Interviewer: A lone arginine shares this site with four tryptophans and several acidic residues. The target is a variant SH3 domain-containing protein from Paenibacillus, and the binder is a nanobody, numbered sequentially rather than by an antibody scheme.

The target is: MKQYKVVYPHLSNYPDPIVLAIGDVVIYGREDTEFPNWIFCEAIHSKKRGWVPKQILSKPTEENKATVLAHYSAYELTVTPGMLVEKEFELNEWSFVHTTHGEKGWVPNRVLVIRLGENDHIKRSKREVRTYDNNV

The starting nanobody is: QVQLQESGGGLVQAGGSLRLSCAASGYLSSSYFTGWYRQAPGKEREFVAAITYDGTTLYADSVKGRFTISRDNAKNTVYLQMNSLKPEDTAVYYCAAHSSQPPPRSYWGQGTQVTVSS

Modelled complex:
Amino acid sequence: MKQYKVVYPHLSNYPDPIVLAIGDVVIYGREDTEFPNWIFCEAIHSKKRGWVPKQILSKPTEENKATVLAHYSAYELTVTPGMLVEKEFELNEWSFVHTTHGEKGWVPNRVLVIRLGENDHIKRSKREVRTYDNNV
Amino acid sequence: QVQLQESGGGLVQAGGSLRLSCAASGYLSSSYFTGWYRQAPGKEREFVAAITYDGTTLYADSVKGRFTISRDNAKNTVYLQMNSLKPEDTAVYYCAAHSSQPPPRSYWGQGTQVTVSS
């Protein structure tokens, strides 16, 4: 895994995010018009609502229900400049990362730069990203 | 939809003070936090300070003890009080409001120049 340095803060304020398991059913809502591939969903079992990556949802039925195809937690990390994180995967301009203390969660790509050996000068977040797959 | 307008920049002698304001036109929900950033000529933009809607603050090491960020929710305005200014504080200062949730929405001001002379 490549190591990334945090250069800008992300201050999370999302204490009880939507969490989905494979096979869960959601009400498939609107797609964000500015940021494609984010679907506003409601989990039927928990009634929690939140933005879900389109890539982990089945096509919606005529009743606007979709099946979850991969585990997904919308949990975000608060990160501050100078922190080091490892990116596990990236989806829709967000990265799922873990800290050196084992905390895991989403951060926006805008706060990360890749560390390449001794130099932190190269920003590669949109060019070196791993595509989200079924192993989330 | 939301516009941010910085004000309060200018020319000041080293050791002096300035107060920057970032006024938002339109509503920013509690899911946004506000940051101040600065960019000197030929350098990359760097983080200065941030504040959440509930008042939690964060500072870059280079400004701790000299700069204070604060928020007036009634005026929809965030302030940066800059004391003990140094020539290396010379930069264009930008405010930005960042979503704490997907999608990764941000709003940026146009910037205000701060110049600190020797």
């Amino acid at each position: 895994m490549k190591q990334y340095k945090v250069v800008y803060p992300h201050l999370s304020n999302y204490p009880d995010p939507i969490v989905l398991a494979i096979g869960d059913v959601v009400i498939y809502g609107r797609e964000d018009t500015e940021f494609p591939n984010w679907i506003f969903c409601e989990a039927i079992h928990s009634k929690k609502r939140g933005w879900v990556p389109k890539q982990i949802l089945s096509k919606p039925t005529e009743e606007n229900k979709a099946t979850v195809l991969a585990h997904y937690s919308a949990y975000e990390l608060t990160v501050t400049p100078g922190m080091l994180v490892e990116k596990e995967f990236e989806l829709n301009e967000w990265s799922f990362v873990h800290t050196t203390h084992g905390e895991k969660g989403w951060v926006p790509n805008r706060v990360l730069v890749i560390r390449l050996g001794e130099n932190d000068h190269i920003k590669r977040s949109k060019r070196e990203v791993r595509t989200y797959d079924n192993n989330v | 939809q939301v516009q941010l307008q910085e004000s309060g920049g200018g020319l000041v002698q080293a050791g002096g003070s300035l107060r920057l304001s970032c006024a938002a036109s339109g509503y920013l929900s509690s899911s946004y936090f506000t940051g101040w950033y600065r960019q000197a000529p030929g350098k990359e933009r760097e983080f200065v300070a941030a504040i959440t809607y509930d008042g939690t603050t964060l500072y870059a090491d280079s400004v701790k003890g000299r700069f204070t960020i604060s928020r007036d929710n009634a005026k929809n305005t965030v302030y940066l009080q800059m004391n003990s200014l140094k020539p290396e504080d010379t930069a264009v200062y930008y405010c930005a409001a960042h979503s704490s949730q997907p999608p990764p929405r941000s709003y940026w001001g146009q910037g205000t120049q701060v110049t600190v002379s020797s």

How do they meet?

Designer: All the structures and outcomes here are computed, and none is measured. The binder's CDR1, CDR2 and framework cover target Y8 to L11, while CDR3 reaches the target's aromatic F35, W38, W51 and W94. Each round modifies the best design so far, the reference, and is compared with it.

Interviewer: What happens with S100->R and S106->E in CDR3?

Designer: The pair ranks worse. Binder R100 keeps serine's hydrogen bond to the target's L11 backbone and adds one to S12, while E106 turns a glancing contact with target R110 into a salt bridge. But binder S30 loses its backbone hydrogen bond to target N13, and Q101 leaves target Y14. Those losses may outweigh the gains.

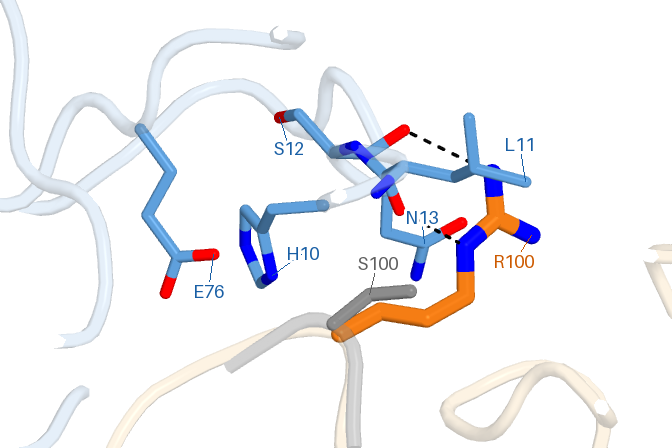
S100->R near target L11, S12 and N13, with the old side chain gray, the new one orange and target residues blue. Only one of the repeated predictions is pictured each time, with dashes for its possible hydrogen bonds; a bond that most other predictions lack is treated as absent in the text.

Interviewer: And Q101->A with P102->T, in the same loop?

Designer: That is expected to hurt greatly. In the reference, binder Q101 rests against target Y14, and P102 against target W38 and W94. The variant cannot be placed reliably. Proline's rigid ring may suit those tryptophans, but the two changes aren't separated.

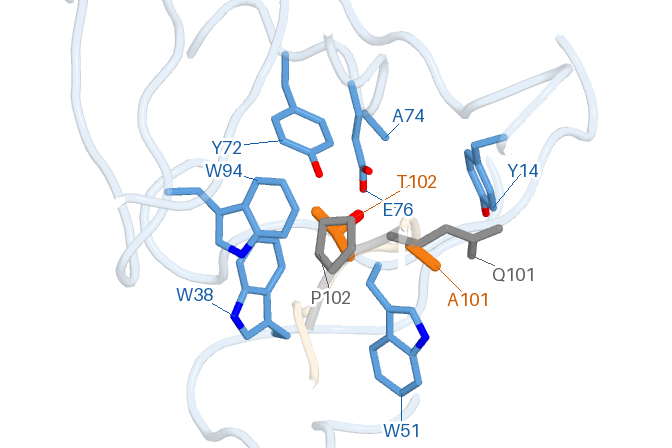
Q101->A and P102->T near target Y14, W38 and W94.

Interviewer: What about P103->N, also in CDR3?

Designer: It ranks better and becomes the reference. Proline touches target D32, F35 and W51, whereas asparagine keeps only F35. The pose shifts, though: binder Q101 moves from target Y14 to W38 and E76, and H98 gains a hydrogen bond to target R110. Binder S100 and P102 give up target S12 and W94, respectively. Removing proline's backbone constraint plausibly lets the loop settle more favorably.

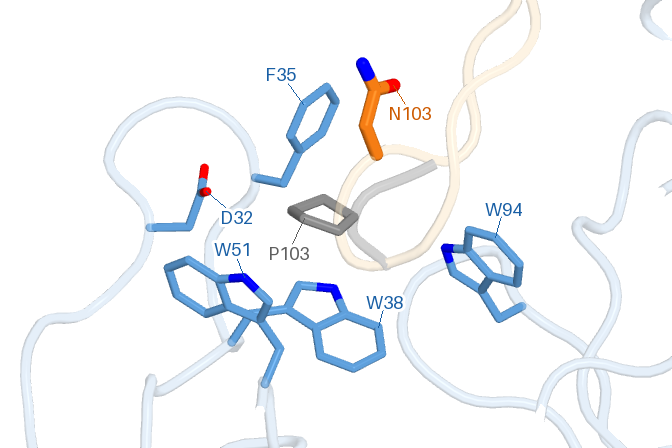
P103->N beside target D32, F35 and W51.

Interviewer: Further along CDR3, how does R105->E fare?

Designer: It is predicted to destabilize the complex severely. Arginine lies against target F35, and with glutamate no dependable pose emerges. The starting design pairs this arginine with target D32 and E34, so the neighborhood is acidic and probably repels a negative charge.

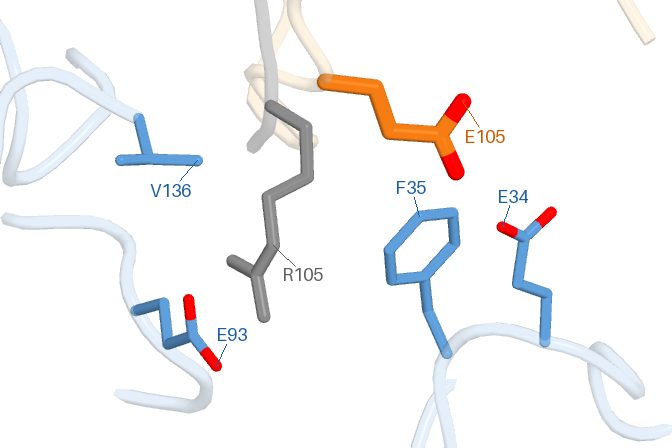
R105->E, overlaid on the earlier pose, near target E34, F35 and E93.

Interviewer: Suppose Y32->H in CDR1 comes with S106->P in CDR3.

Designer: Together they outperform the reference in silico, and both carry forward alongside N103. Binder Y32 only grazes target N13, and histidine has no consistent partner. Binder P106 still leans on target R110 but lacks serine's hydrogen bond, while H98 loses its packing against that arginine. These contacts don't explain the gain. Proline might steady the loop, but neither change can be credited alone.

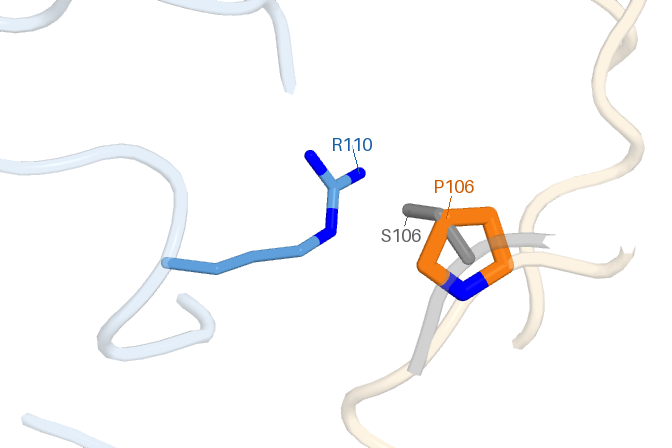
S106->P beside target R110.

Interviewer: What does L58->T do in CDR2?

Designer: It ranks far worse. Leucine nestles against target P9 and T80, and the threonine variant's placement is uncertain. A shorter, more polar side chain probably covers that patch poorly.

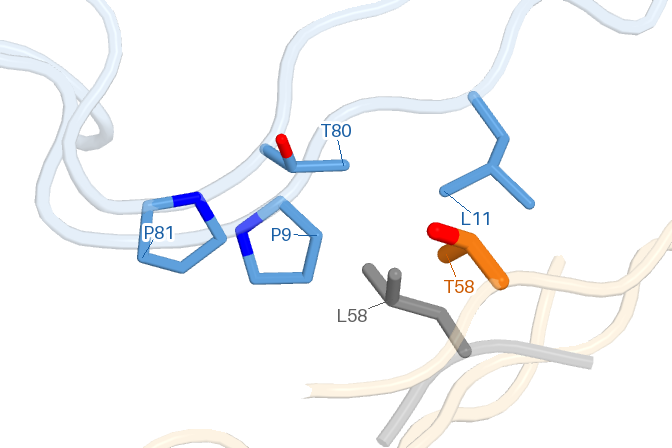
L58->T near target P9, L11, T80 and P81.

Interviewer: How about S31->E in CDR1 with S100->D in CDR3?

Designer: This round underperforms badly in silico. Binder S31 only brushes target N13, and S100 skims target Y14, E76 and W94. The variant has no trustworthy pose. Aspartate near target E76 could be repelled, though either change may be responsible.

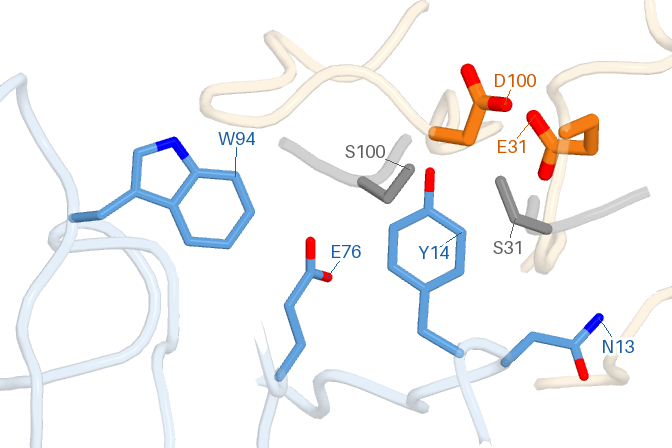
S31->E and S100->D, overlaid on the earlier pose, near target N13, Y14, E76 and W94.

Interviewer: And if N103->P and P106->S restore the starting CDR3?

Designer: The design ranks far worse. Binder P103 adds target D32, W38 and W51 to asparagine's F35 contact, while S106 hardly reaches target R110. The pose shifts, and binder H98 and S100 recover some earlier contacts. However, Q101 loses target W38 and its hydrogen bonds to target Y72 and E76. How that glutamine sits seems to matter more than extra packing at 103.

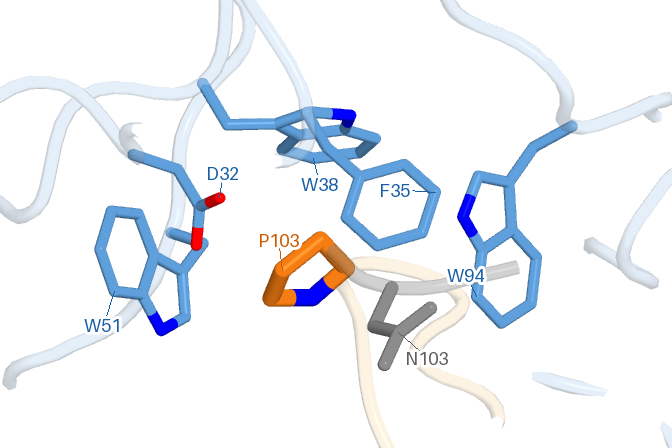
N103->P near target D32, F35, W38 and W51.

Interviewer: What comes of Q101->S alone?

Designer: It is expected to hurt substantially. In the reference, glutamine lies among target W38, W94 and W106, hydrogen-bonding to Y72 and, through its own backbone, to E76. Serine keeps W94 and the backbone bond, and adds a side-chain bond to E76, but loses W38, W106 and Y72. It appears too short to span this aromatic pocket.

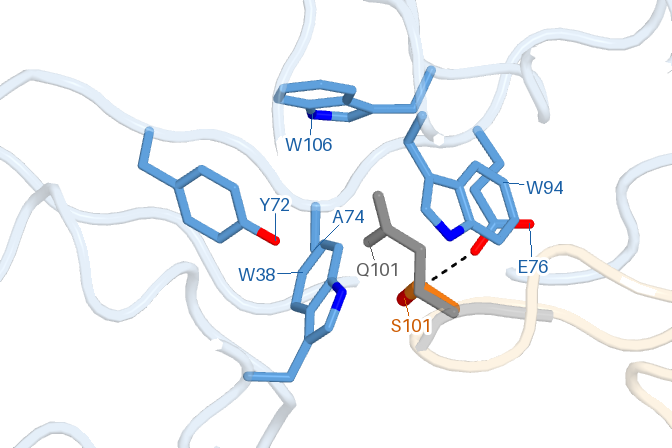
Q101->S among target W38, Y72, E76, W94 and W106.

Interviewer: And N103->L?

Designer: Leucine ranks far worse. Asparagine contacts target F35, but the variant has no well-defined pose. So merely removing proline isn't enough. Asparagine's polarity, or its tolerance for unusual backbone angles, may be what suits this loop.

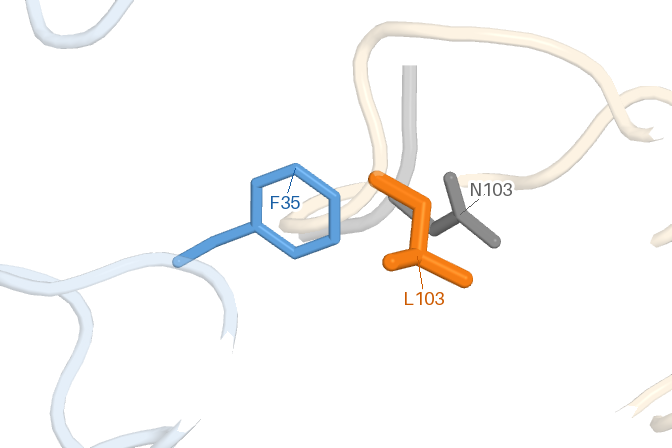
N103->L beside target F35.

Interviewer: Where does Q101->G lead?

Designer: It is predicted to destabilize the complex sharply, leaving no reliable placement. Glycine has no side chain to offer the target's tryptophans or Y72, and it may also loosen the loop. As with serine, the likely problem is an unfilled pocket.

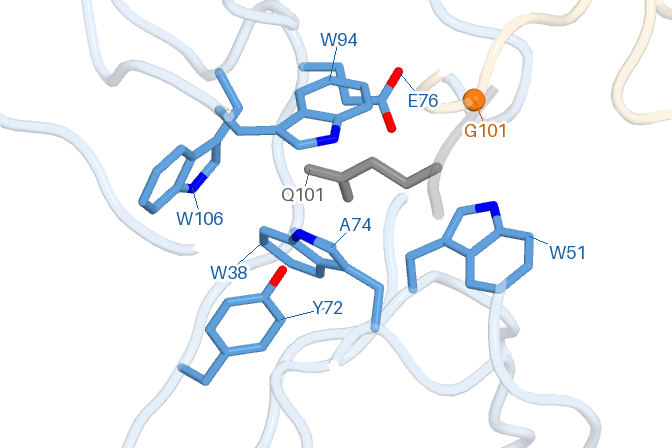
Q101->G among target W38, Y72, W94 and W106.

Interviewer: What about H98->D, near the start of CDR3?

Designer: It underperforms by a wide margin in silico. Histidine hydrogen-bonds to target R110. Aspartate forms a salt bridge there and adds hydrogen bonds to target H10 and the L11 backbone, so the contacts don't account for the result. Stripping water from a carboxylate may cost more than those bonds repay.

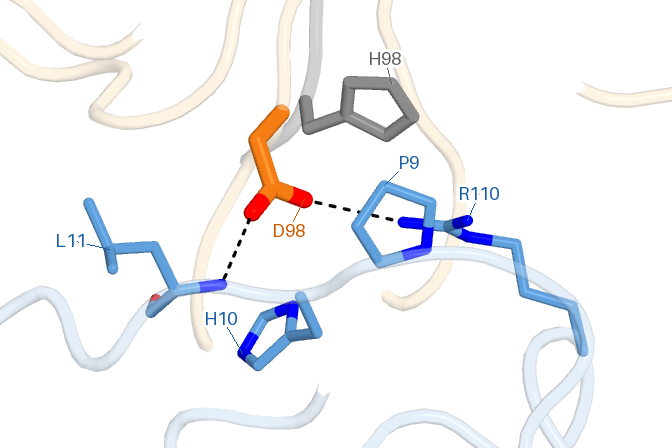
H98->D near target H10, L11 and R110.

Interviewer: How does F33->Y in CDR1 do together with Q101->S?

Designer: The combination ranks far worse. Binder F33 covers target P9, H10 and L11. Tyrosine still covers the latter two, and hydrogen-bonds to H10 and the P9 backbone. Binder S101 bonds to target W51 and E76 but again misses W38, Y72 and W106. Since serine alone ranks far worse too, tyrosine's own effect is unclear.

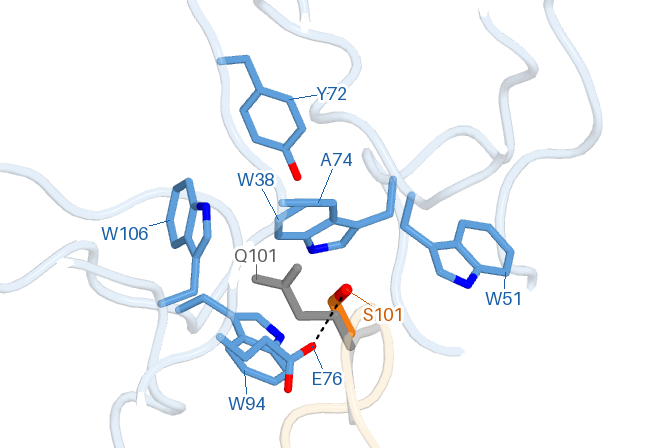
Q101->S near target W38, W51, Y72, E76 and W94.

Interviewer: And Q101->S with N103->P?

Designer: That pairing is expected to hurt heavily, and its pose is unresolved. It replaces both the glutamine in the target's tryptophan pocket and the asparagine against target F35. Both pocket filling and loop shape may suffer.

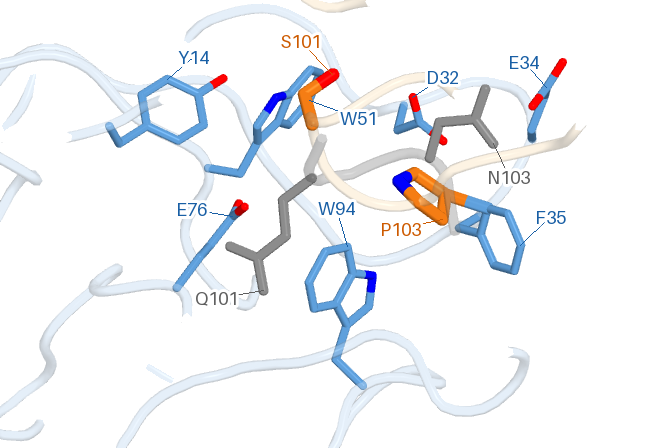
Q101->S and N103->P near target F35, W51, E76 and W94.

Interviewer: What happens with F33->L in CDR1?

Designer: In silico it greatly underperforms, with no convincing placement. Leucine is still hydrophobic, which suggests that the target's P9 to L11 stretch favors the broad, flat ring of phenylalanine.

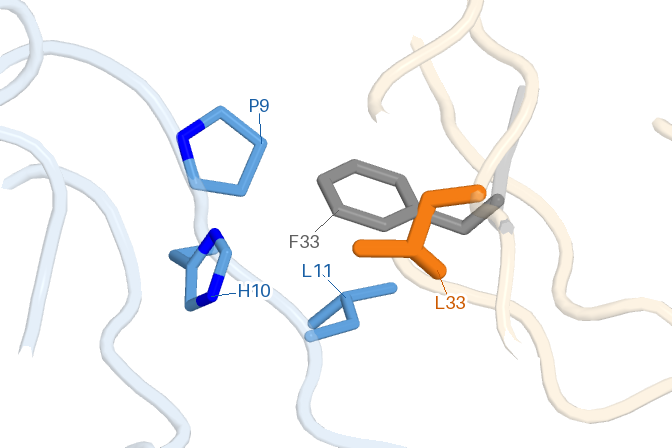
F33->L, overlaid on the earlier pose, beside target P9, H10 and L11.

Interviewer: Which design comes out best overall?

Designer: The one carrying Y32->H, P103->N and S106->P. It ranks far better than the start, and its interface is predicted with confidence.

Its sequence is: QVQLQESGGGLVQAGGSLRLSCAASGYLSSSHFTGWYRQAPGKEREFVAAITYDGTTLYADSVKGRFTISRDNAKNTVYLQMNSLKPEDTAVYYCAAHSSQPNPRPYWGQGTQVTVSS

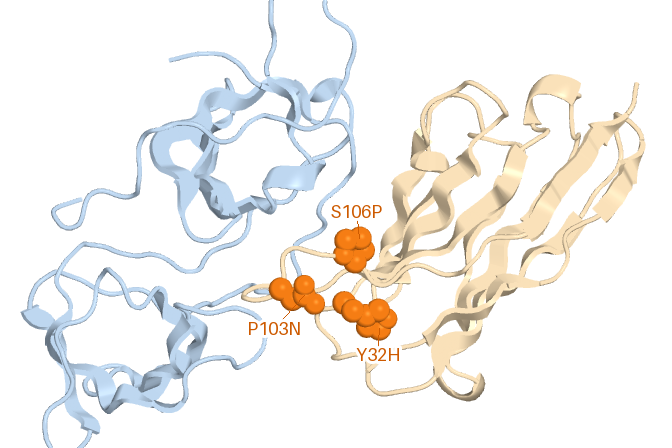
The final complex, with the target pale blue, the binder pale orange and side chains that differ from the start as orange spheres.

Interviewer: So what does this target want from a binder?

Designer: The predictions favor covering two patches. Around target Y8 to L11, they favor an aromatic ring at binder 33 and leucine at 58, with framework Y37 and F47 packing alongside. In the target's tryptophan pocket, they favor glutamine at binder 101, long enough to lie against the rings and polar enough to bond to Y72.

Around that glutamine, binder P102 and P104 rest on target aromatics, and asparagine is preferred at 103 over proline or leucine. Binder R105 suits the acidic edge, where it ends up in a salt bridge with target E93. Binder H98 and P106 meet target R110, although P106 is supported only in combination with other changes.

The predictions disfavor shortening binder 33, 58 or 101, and placing acids at 98 or 105. Extra hydrogen bonds or salt bridges don't by themselves promise a better-ranked design.